A binder for COP9 signalosome complex subunit 8 (from Thoracicalcarea) had to solve two chemical problems at once. The site was largely a greasy helical surface, rich in leucine, valine and aromatic side chains, which called for nonpolar partners. Around it lay acidic and basic residues that had to be paired with opposite charge or left undisturbed. All the structures and outcomes below came from computation, not from measurement.

Target sequence: MLADLESTRKELEKEELSAPDGVAPSEVYSKLMACYLLENDLCSAKFLWKRAPASAKETDGPLGRLWSVGQKLWTKDFPATYSVLRGEWPDYLQKAVSELEGVIRERVLTLVSRAYTSITLTDLAAFAGVSADQVAAVARERGWSVDGAVVGPKPAPPVIHGATNCEKTLAVLTQYVSFLEN

Starting binder, a 70-residue minibinder: SPPPPKSPKEAAEKFGDLALRFLTALNIGKNGDDDDDEDSIVIKKIFDKLSNRPEFKDIFKRAEAIAKNN

Structure prediction before any mutation:
């Protein structure tokens, strides 16, 4: 799944655009949302939700449940993502959802290493969606200090901040507008 | 990053699938509703600059048609 993620996403995007009257089968939107979340492309996820037809937005349907994960990622409400992901899913999404939990956990641990000089074991466990014992082991494996109920993350090098969730999309659009205006 | 297009027509061809997905989203968004999240506002302004260009006429028409069918 992850190894072919870009190719799978591009195939789904073509299927959506080729659909009669621009309305693809509902599962195309759900699969595409999963791809965007796996790629951490929250901008494309938001705009997919905005363009999806009402037939794909059924109450408690898989597209809306995946978008609720995206909304929680958008607002950095990481603990809330795991309960949604651990619900029941159609067979065609089970592998993607399982992979998404692990991907979110790894992203959260990286963010914590950049944002915190110390964090309680309880808070870290909630952010990682695992038990306190499990997260203590994970922290030690990453070279972080664990001193009682307090974890000291190993500082990660800072990245240049200023990018929004839509940075890549805006860069591409700006490039084409700049060309057309010159 | 992709190489820059050589002409306005080539820009519309390379860019059109991306534009259609975002224009459809902006047209289906609740009309009269506040589309004021920063990303939607910036993206809408970009496409407003393109709305009068003949190279994008068909893309804008397709996005409107899709929104009407939703």
């Amino acid at each position: 799944m992850l190894a072919d993620l870009e190719s799978t996403r591009k195939e789904l995007e073509k299927e959506e655009l080729s659909a009669p009257d621009g309305v693809a089968p509902s599962e195309v939107y759900s699969k595409l949302m999963a791809c965007y979340l796996l790629e951490n492309d929250l901008c494309s996820a938001k705009f997919l939700w905005k363009r999806a037809p009402a037939s794909a937005k059924e109450t408690d349907g898989p597209l809306g449940r995946l978008w609720s994960v995206g909304q929680k990622l958008w607002t950095k409400d990481f603990p809330a993502t795991y309960s949604v992901l651990r619900g029941e899913w159609p067979d065609y999404l089970q592998k993607a959802v399982s992979e998404l939990e692990g991907v979110i956990r790894e992203r959260v641990l990286t963010l914590v290493s950049r944002a915190y000089t110390s964090i309680t074991l309880t808070d870290l466990a909630a952010f990682a969606g695992v038990s306190a014992d499990q997260v203590a082991a994970v922290a030690r494996e990453r070279g972080w200090s664990v001193d009682g109920a307090v974890v000291g993350p190993k500082p990660a090098p800072p990245v240049i901040h200023g990018a929004t969730n839509c940075e890549k999309t805006l860069a591409v659009l700006t490039q084409y507008v700049s060309f057309l205006e010159n | 990053s992709p190489p820059p297009p050589k002409s306005p027509k080539e820009a519309a061809e390379k860019f059109g699938d991306l534009a259609l997905r975002f224009l459809t989203a902006l047209n289906i968004g609740k009309n009269g509703d506040d589309d004021d999240d920063e990303d939607s506002i910036v993206i809408k302004k970009i496409f407003d600059k393109l709305s009068n260009r003949p190279e994008f006429k068909d893309i804008f028409k397709r996005a409107e048609a899709i929104a009407k069918n939703n």

In the starting model, the binder's first helix carried Phe15 against target Leu173 and Tyr176, Leu20 against target Leu17, and Ala25 against target Phe47, Lys50 and Arg51. Binder Asp37 and Asp39 formed salt bridges with target lysines, and Asn70, at the far end, lay against target Pro53. This design was the first reference.

## Variant 1: Phe15→Leu + Asp17→Tyr + Leu26→Phe + Arg53→Gln

With these four edits, predicted affinity decreased, and the reference stayed. Phe15 had touched target Leu173 and Tyr176, Asp17 target Leu17, Leu26 target Phe47, and Arg53 target Leu180. The model could not place the variant reliably, so its new contacts are unknown. Losing the aromatic ring at position 15 may have contributed, but the edits were not separated.

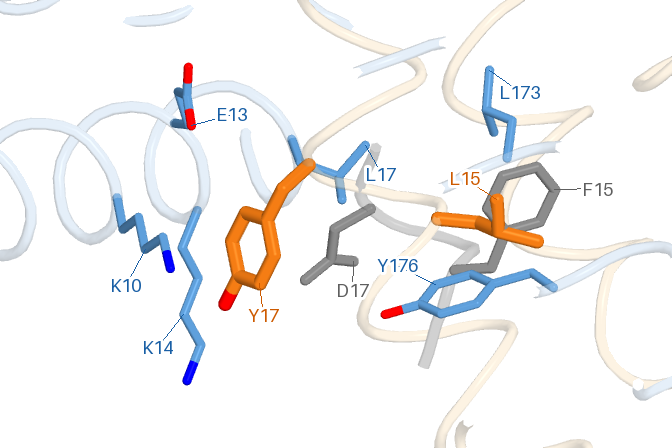
Phe15→Leu and Asp17→Tyr, with the old side chains in gray, the new ones in orange and target residues including Leu17, Leu173 and Tyr176 in blue. Throughout, dashed lines are the polar contacts of just the one model drawn; the text counts only contacts that most of the models share.

## Variant 2: Pro3→Phe + Leu18→Tyr + Gly29→Ala + Arg53→Lys

Predicted affinity increased greatly, and this variant became the reference. Leu18, on the first helix, had made no lasting contact; Tyr18 rested on target Thr169. The other changes were faint: Phe3 grazed target Val172 instead of Gln175, Ala29 lost a marginal touch on Lys50, and Lys53 held Leu180 more loosely than Arg53 had. The larger aromatic side chain at 18 plausibly helped, though no single edit can be credited.

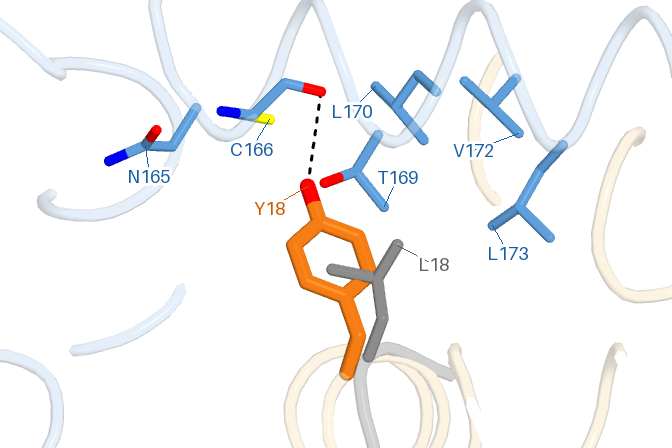
Leu18→Tyr, shown with target residues including Cys166, Thr169 and Leu173.

## Variant 3: Lys6→Arg + Asp17→Gly + Leu20→Met + Lys49→Trp

Predicted affinity decreased greatly, so the reference was kept. Asp17 and Leu20 had both leaned on target Leu17, while Lys49, on the second helix, touched target Val177 and formed a salt bridge with Glu181. Lys6 had no stable partner. No dependable placement emerged for the variant. Tryptophan cannot replace lysine's positive charge, which may have mattered, but the four edits remained entangled.

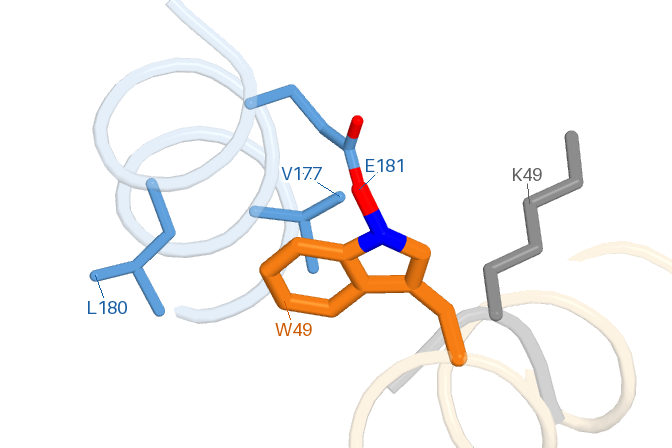
Lys49→Trp, shown with target Val177, Leu180 and Glu181.

## Variant 4: Ala25→Trp

This lone edit brought a large decrease in predicted affinity; the reference did not change. Ala25 sat on the first helix, close against target Phe47, Lys50 and Arg51. With tryptophan there, the binder's position could not be predicted with confidence. The likely reason is size: a small side chain already in close contact left little room for a very large one.

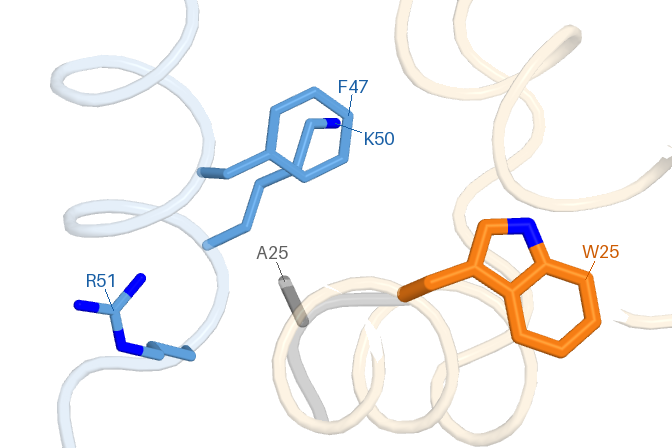
Ala25→Trp, with the variant laid onto the earlier design's pose beside target Phe47, Lys50 and Arg51.

## Variant 5: Pro2→Thr + Arg21→Tyr + Ile43→Thr + Lys53→Ala

Predicted affinity again decreased greatly, and the reference stood. Arg21 had paired with target Glu13, despite lying near the like-charged Arg51. Tyr21 instead met target Phe47, Cys166, Thr169 and Leu170 as the whole binder shifted. Thr43 kept only a weak hold on Phe47 and Leu170, where Ile43 had packed firmly. Thr2 and Ala53 lost marginal contacts, and binder Phe15 came away from Val172 and Leu173. The lost charge pair and the more polar residue at 43 may both have cost affinity.

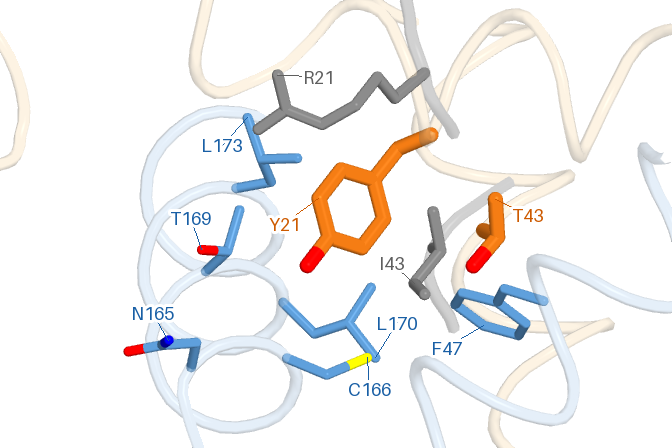
Arg21→Tyr and Ile43→Thr, with the old binder laid onto the new pose near target residues including Phe47, Thr169 and Leu170.

## Variant 6: Phe15→Asn

Predicted affinity decreased greatly from this single edit, leaving the reference in place. In the reference, Phe15 was buried against target Thr169, Val172 and Leu173. The asparagine variant had no trustworthy pose. A polar side chain was probably a poor substitute for an aromatic one on this mostly nonpolar patch.

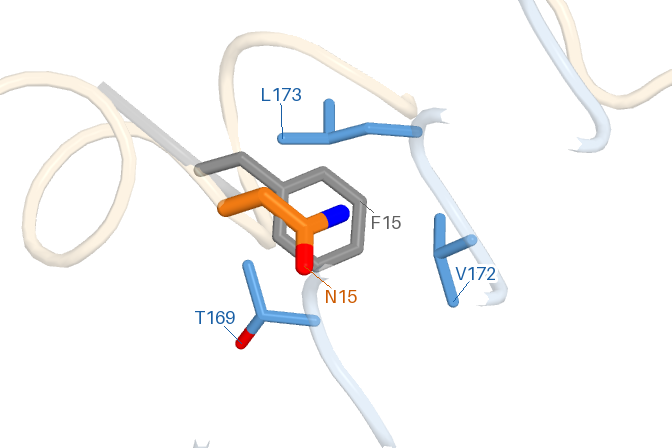
Phe15→Asn, shown with target Thr169, Val172 and Leu173.

## Variant 7: Arg21→Lys

Predicted affinity was essentially unchanged, and the reference was retained. Lys21 kept the salt bridge with target Glu13 and the contact with Arg51, though not the one with Leu17. Binder Phe22 gained a contact with target Leu170. Preserving the positive charge probably explains why the swap was tolerated.

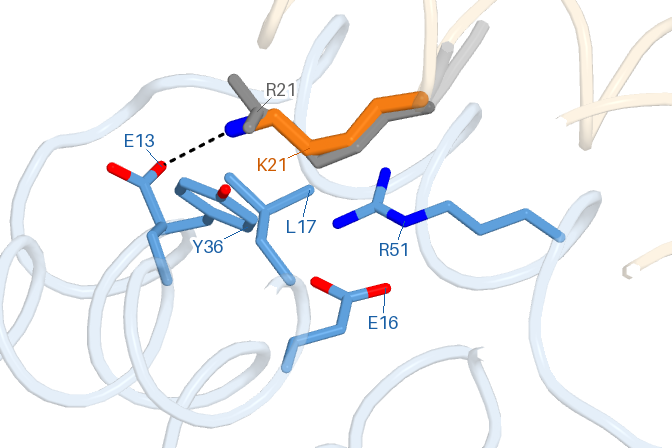
Arg21→Lys, shown with target residues including Glu13, Leu17 and Arg51.

## Variant 8: Phe22→Leu

Predicted affinity increased, and the variant became the reference. Phe22 had touched target Phe47 and Cys166; Leu22 kept only Phe47. Elsewhere, the backbone of binder Ser7 gained a hydrogen bond to target Tyr176, Pro8 replaced Pro4 against that tyrosine, and Tyr18 reached Leu173. The smaller nonpolar side chain may have let the binder settle better as a whole.

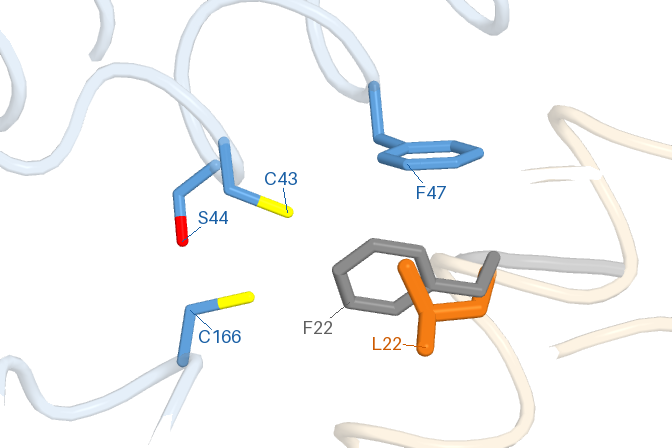
Phe22→Leu, shown with target residues including Phe47 and Cys166.

## Variant 9: Leu20→Asn + Leu26→Ala

The pair caused a large decrease in predicted affinity, and the reference held. Leu20 had packed against target Leu17, whereas Leu26 made only slight contact with target Phe47. The variant's pose was too uncertain to read. Placing polar asparagine opposite a leucine is the likelier source of trouble, but the pair was not split.

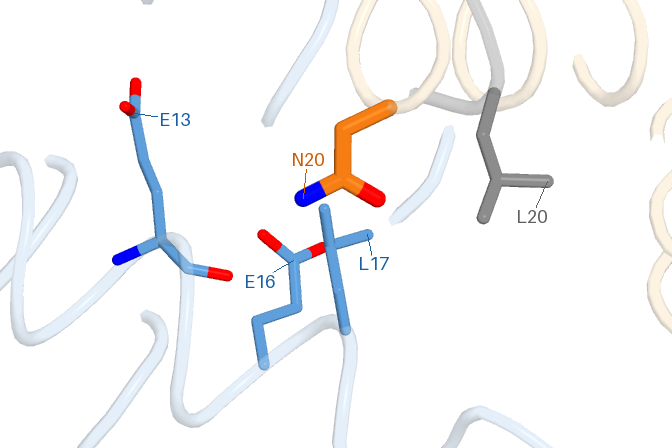
Leu20→Asn, with the variant laid onto the earlier design's pose beside target Glu13, Glu16 and Leu17.

## Variant 10: Asp17→Phe + Ile28→Val + Ile43→Leu + Lys49→Asn

Predicted affinity decreased greatly, and the reference remained. The original residues had contacted target Leu17 (Asp17), Arg51 (Ile28), Phe47 and Leu170 (Ile43), and Val177 and Glu181 (Lys49). None of the replacements could be located confidently. Two edits removed charge, including the lysine paired with Glu181, which may have hurt; the contacts cannot apportion the loss.

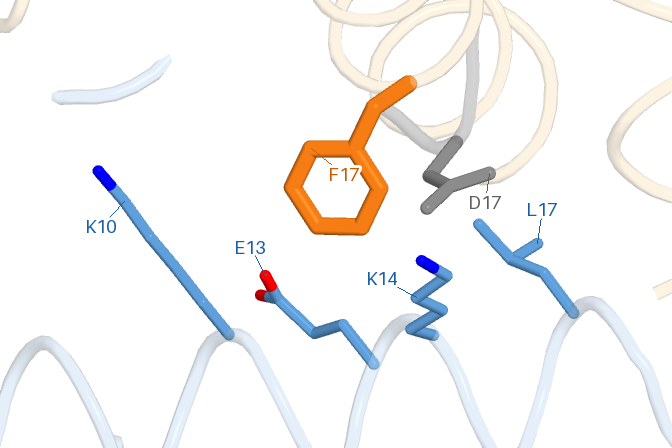
Asp17→Phe, shown with target Lys10, Glu13, Lys14 and Leu17.

## Variant 11: Leu22→Phe + Leu50→Ile

Predicted affinity decreased, and the reference was unchanged. Phe22 regained target Cys166 while keeping Phe47, and Ile50 still touched Tyr176 as Leu50 had. Lost were the Ser7 backbone hydrogen bond and the Pro8 contact, both to Tyr176, and a hydrogen bond from the Tyr18 side chain to the backbone of Cys166. The bulk of Phe22 may have disturbed these neighbors, in keeping with variant 8, though Ile50 could have contributed.

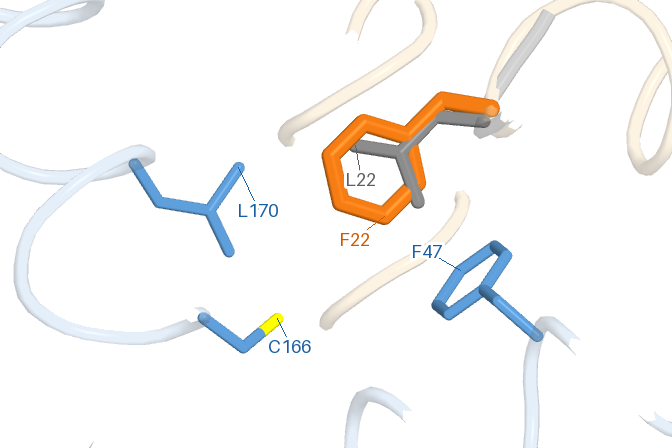
Leu22→Phe, shown with target Phe47, Cys166 and Leu170.

## Variant 12: Asn70→Phe

This one edit decreased predicted affinity greatly, so the reference stayed. Asn70, in the binder's terminal loop, had rested on target Pro53. The phenylalanine variant gave no reliable pose. The larger, nonpolar ring may have suited this loop poorly, but the old contact alone does not account for so large a loss.

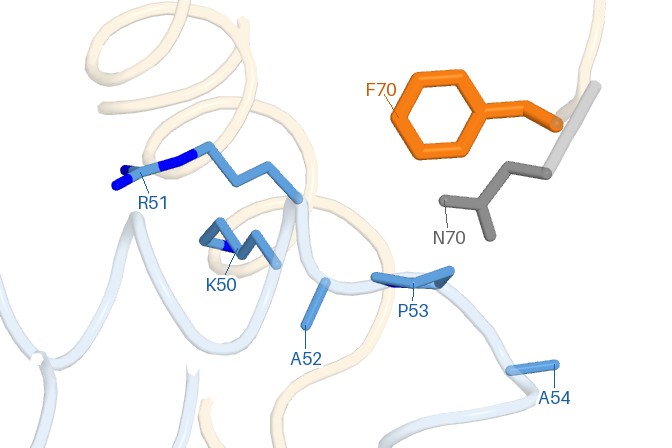
Asn70→Phe, with the variant laid onto the earlier design's pose near target residues including Arg51, Ala52 and Pro53.

## Variant 13: Tyr18→Leu + Leu23→Ala + Thr24→Ile + Gly32→Asn

Predicted affinity increased, and the reference moved to this variant. Leu18 gave up the tyrosine's hydrogen bond to the backbone of target Cys166 and its contact with Leu173, keeping Thr169. Ile24 still covered Arg51, as Thr24 had; positions 23 and 32 touched nothing before or after. Binder Ile46 gained Leu173, while Pro8 lost Tyr176. These contacts do not clearly explain the gain.

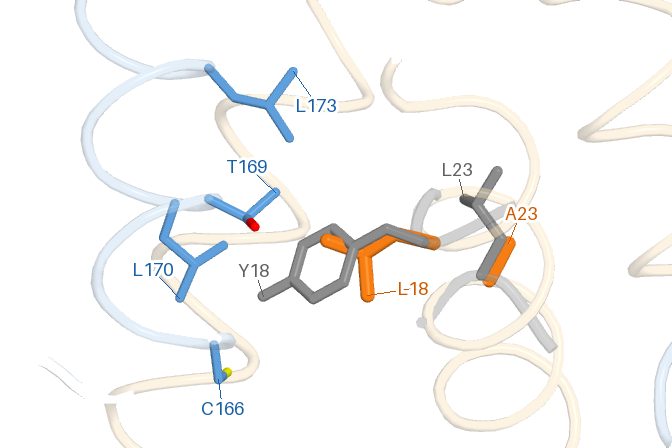
Tyr18→Leu and Leu23→Ala, shown with target Cys166, Thr169, Leu170 and Leu173.

## Variant 14: Phe15→Leu + Ala25→Tyr

Predicted affinity decreased greatly, and the reference was kept. Phe15 had packed on target Thr169, Val172 and Leu173, and Ala25 on Lys50 and Arg51. The model found no pose it could support. Excess bulk at 25 is a plausible cause, as in variant 4, but the loss of the ring at 15 may have added to it.

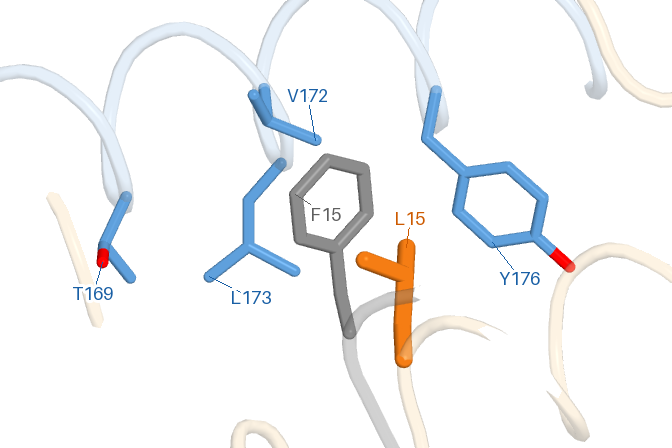
Phe15→Leu, shown with target Thr169, Val172, Leu173 and Tyr176.

## Variant 15: Ile28→Val + Phe56→Met

Predicted affinity increased, making this the reference. Val28 stayed against target Arg51, as Ile28 had. Met56, on the third helix, reached target Tyr176, which Phe56 had not. Binder Ala11 gained Phe179, Leu18 gained Val172, and Asp39 gained Cys166. In exchange, Lys49 lost Val177 and its salt bridge with Glu181, and Leu50 lost Tyr176. The new nonpolar contact from Met56 may have helped, but the edits came together.

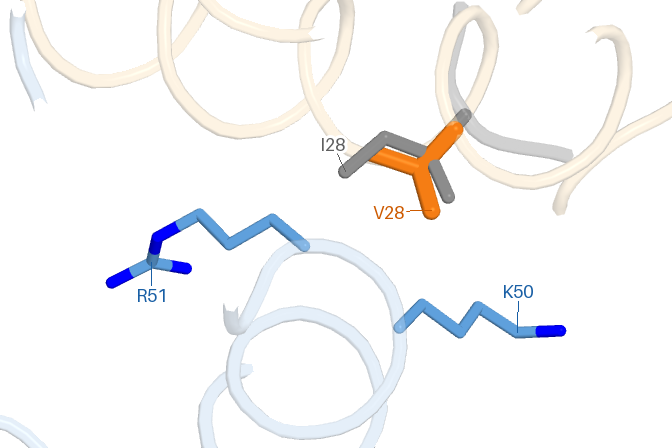
Ile28→Val, shown with target Lys50 and Arg51.

## Variant 16: Glu64→Lys

Predicted affinity was about the same, and the reference did not move. Neither Glu64 nor Lys64, on the third helix, touched the target; the only gain was binder Asn69 against target Asp21. With no partner nearby, even a reversal of charge probably had little to act on.

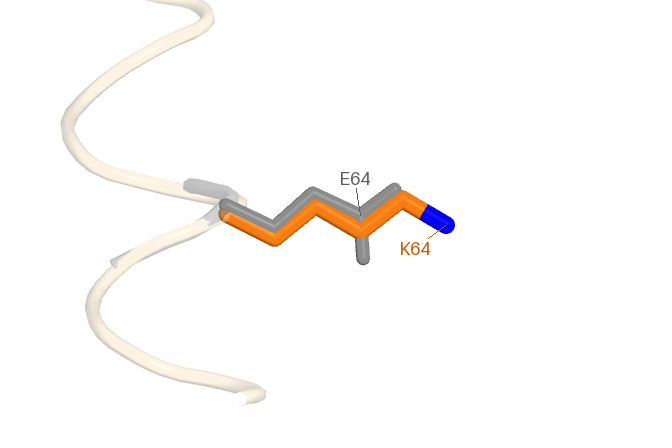
Glu64→Lys, with no target residue close enough to be drawn.

## The final design

The best design was variant 15, whose predicted affinity was far higher than that of the starting binder.

Final sequence: SPFPPKSPKEAAEKFGDLALRLAIALNVAKNNDDDDDEDSIVIKKIFDKLSNKPEMKDIFKRAEAIAKNN

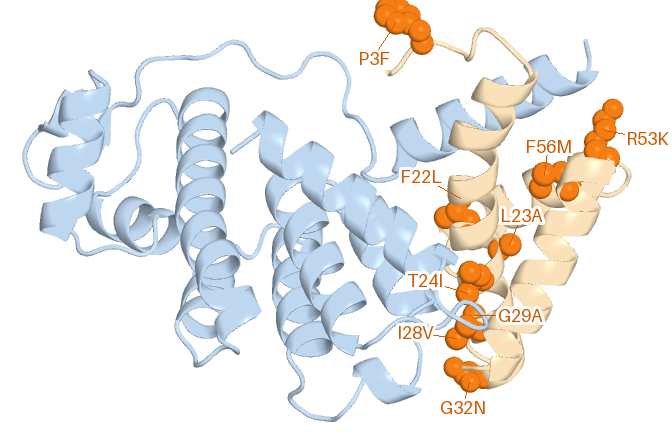
The whole final complex, with the target in pale blue, the binder in pale orange and the side chains that differ from the start as orange spheres.

## What this target wants from a binder

The predictions favored a nonpolar first helix. Position 15 needed an aromatic side chain against the patch around target Leu173 and Tyr176: asparagine alone was very costly, and leucine appeared only in losing combinations. Leucine was favored over phenylalanine at 22. Position 25 needed to stay small, since tryptophan alone was very damaging. Leu20 and Ile43 supplied nonpolar contacts, and their replacements appeared only in losing groups. Position 18 was less settled: tyrosine and then leucine each arrived in a winning group.

Charge mattered locally. At 21, arginine and lysine served equally well near target Glu13, while tyrosine came with a loss. Asp37 and Asp39 faced target Lys46 and Lys50 throughout but were never varied, so their value is inferred. Every replacement of Asp17 accompanied a loss, always alongside other edits. Lys49 was ambiguous: its replacements sat in losing groups, yet the final design did without its salt bridge.

At the far end, the predictions favored asparagine at 70, whose side chain hydrogen-bonded to the backbone of target Arg51 in the final model; phenylalanine there was very unfavorable. Above all, they advised against polar groups at 15 and large rings at 25 or 70.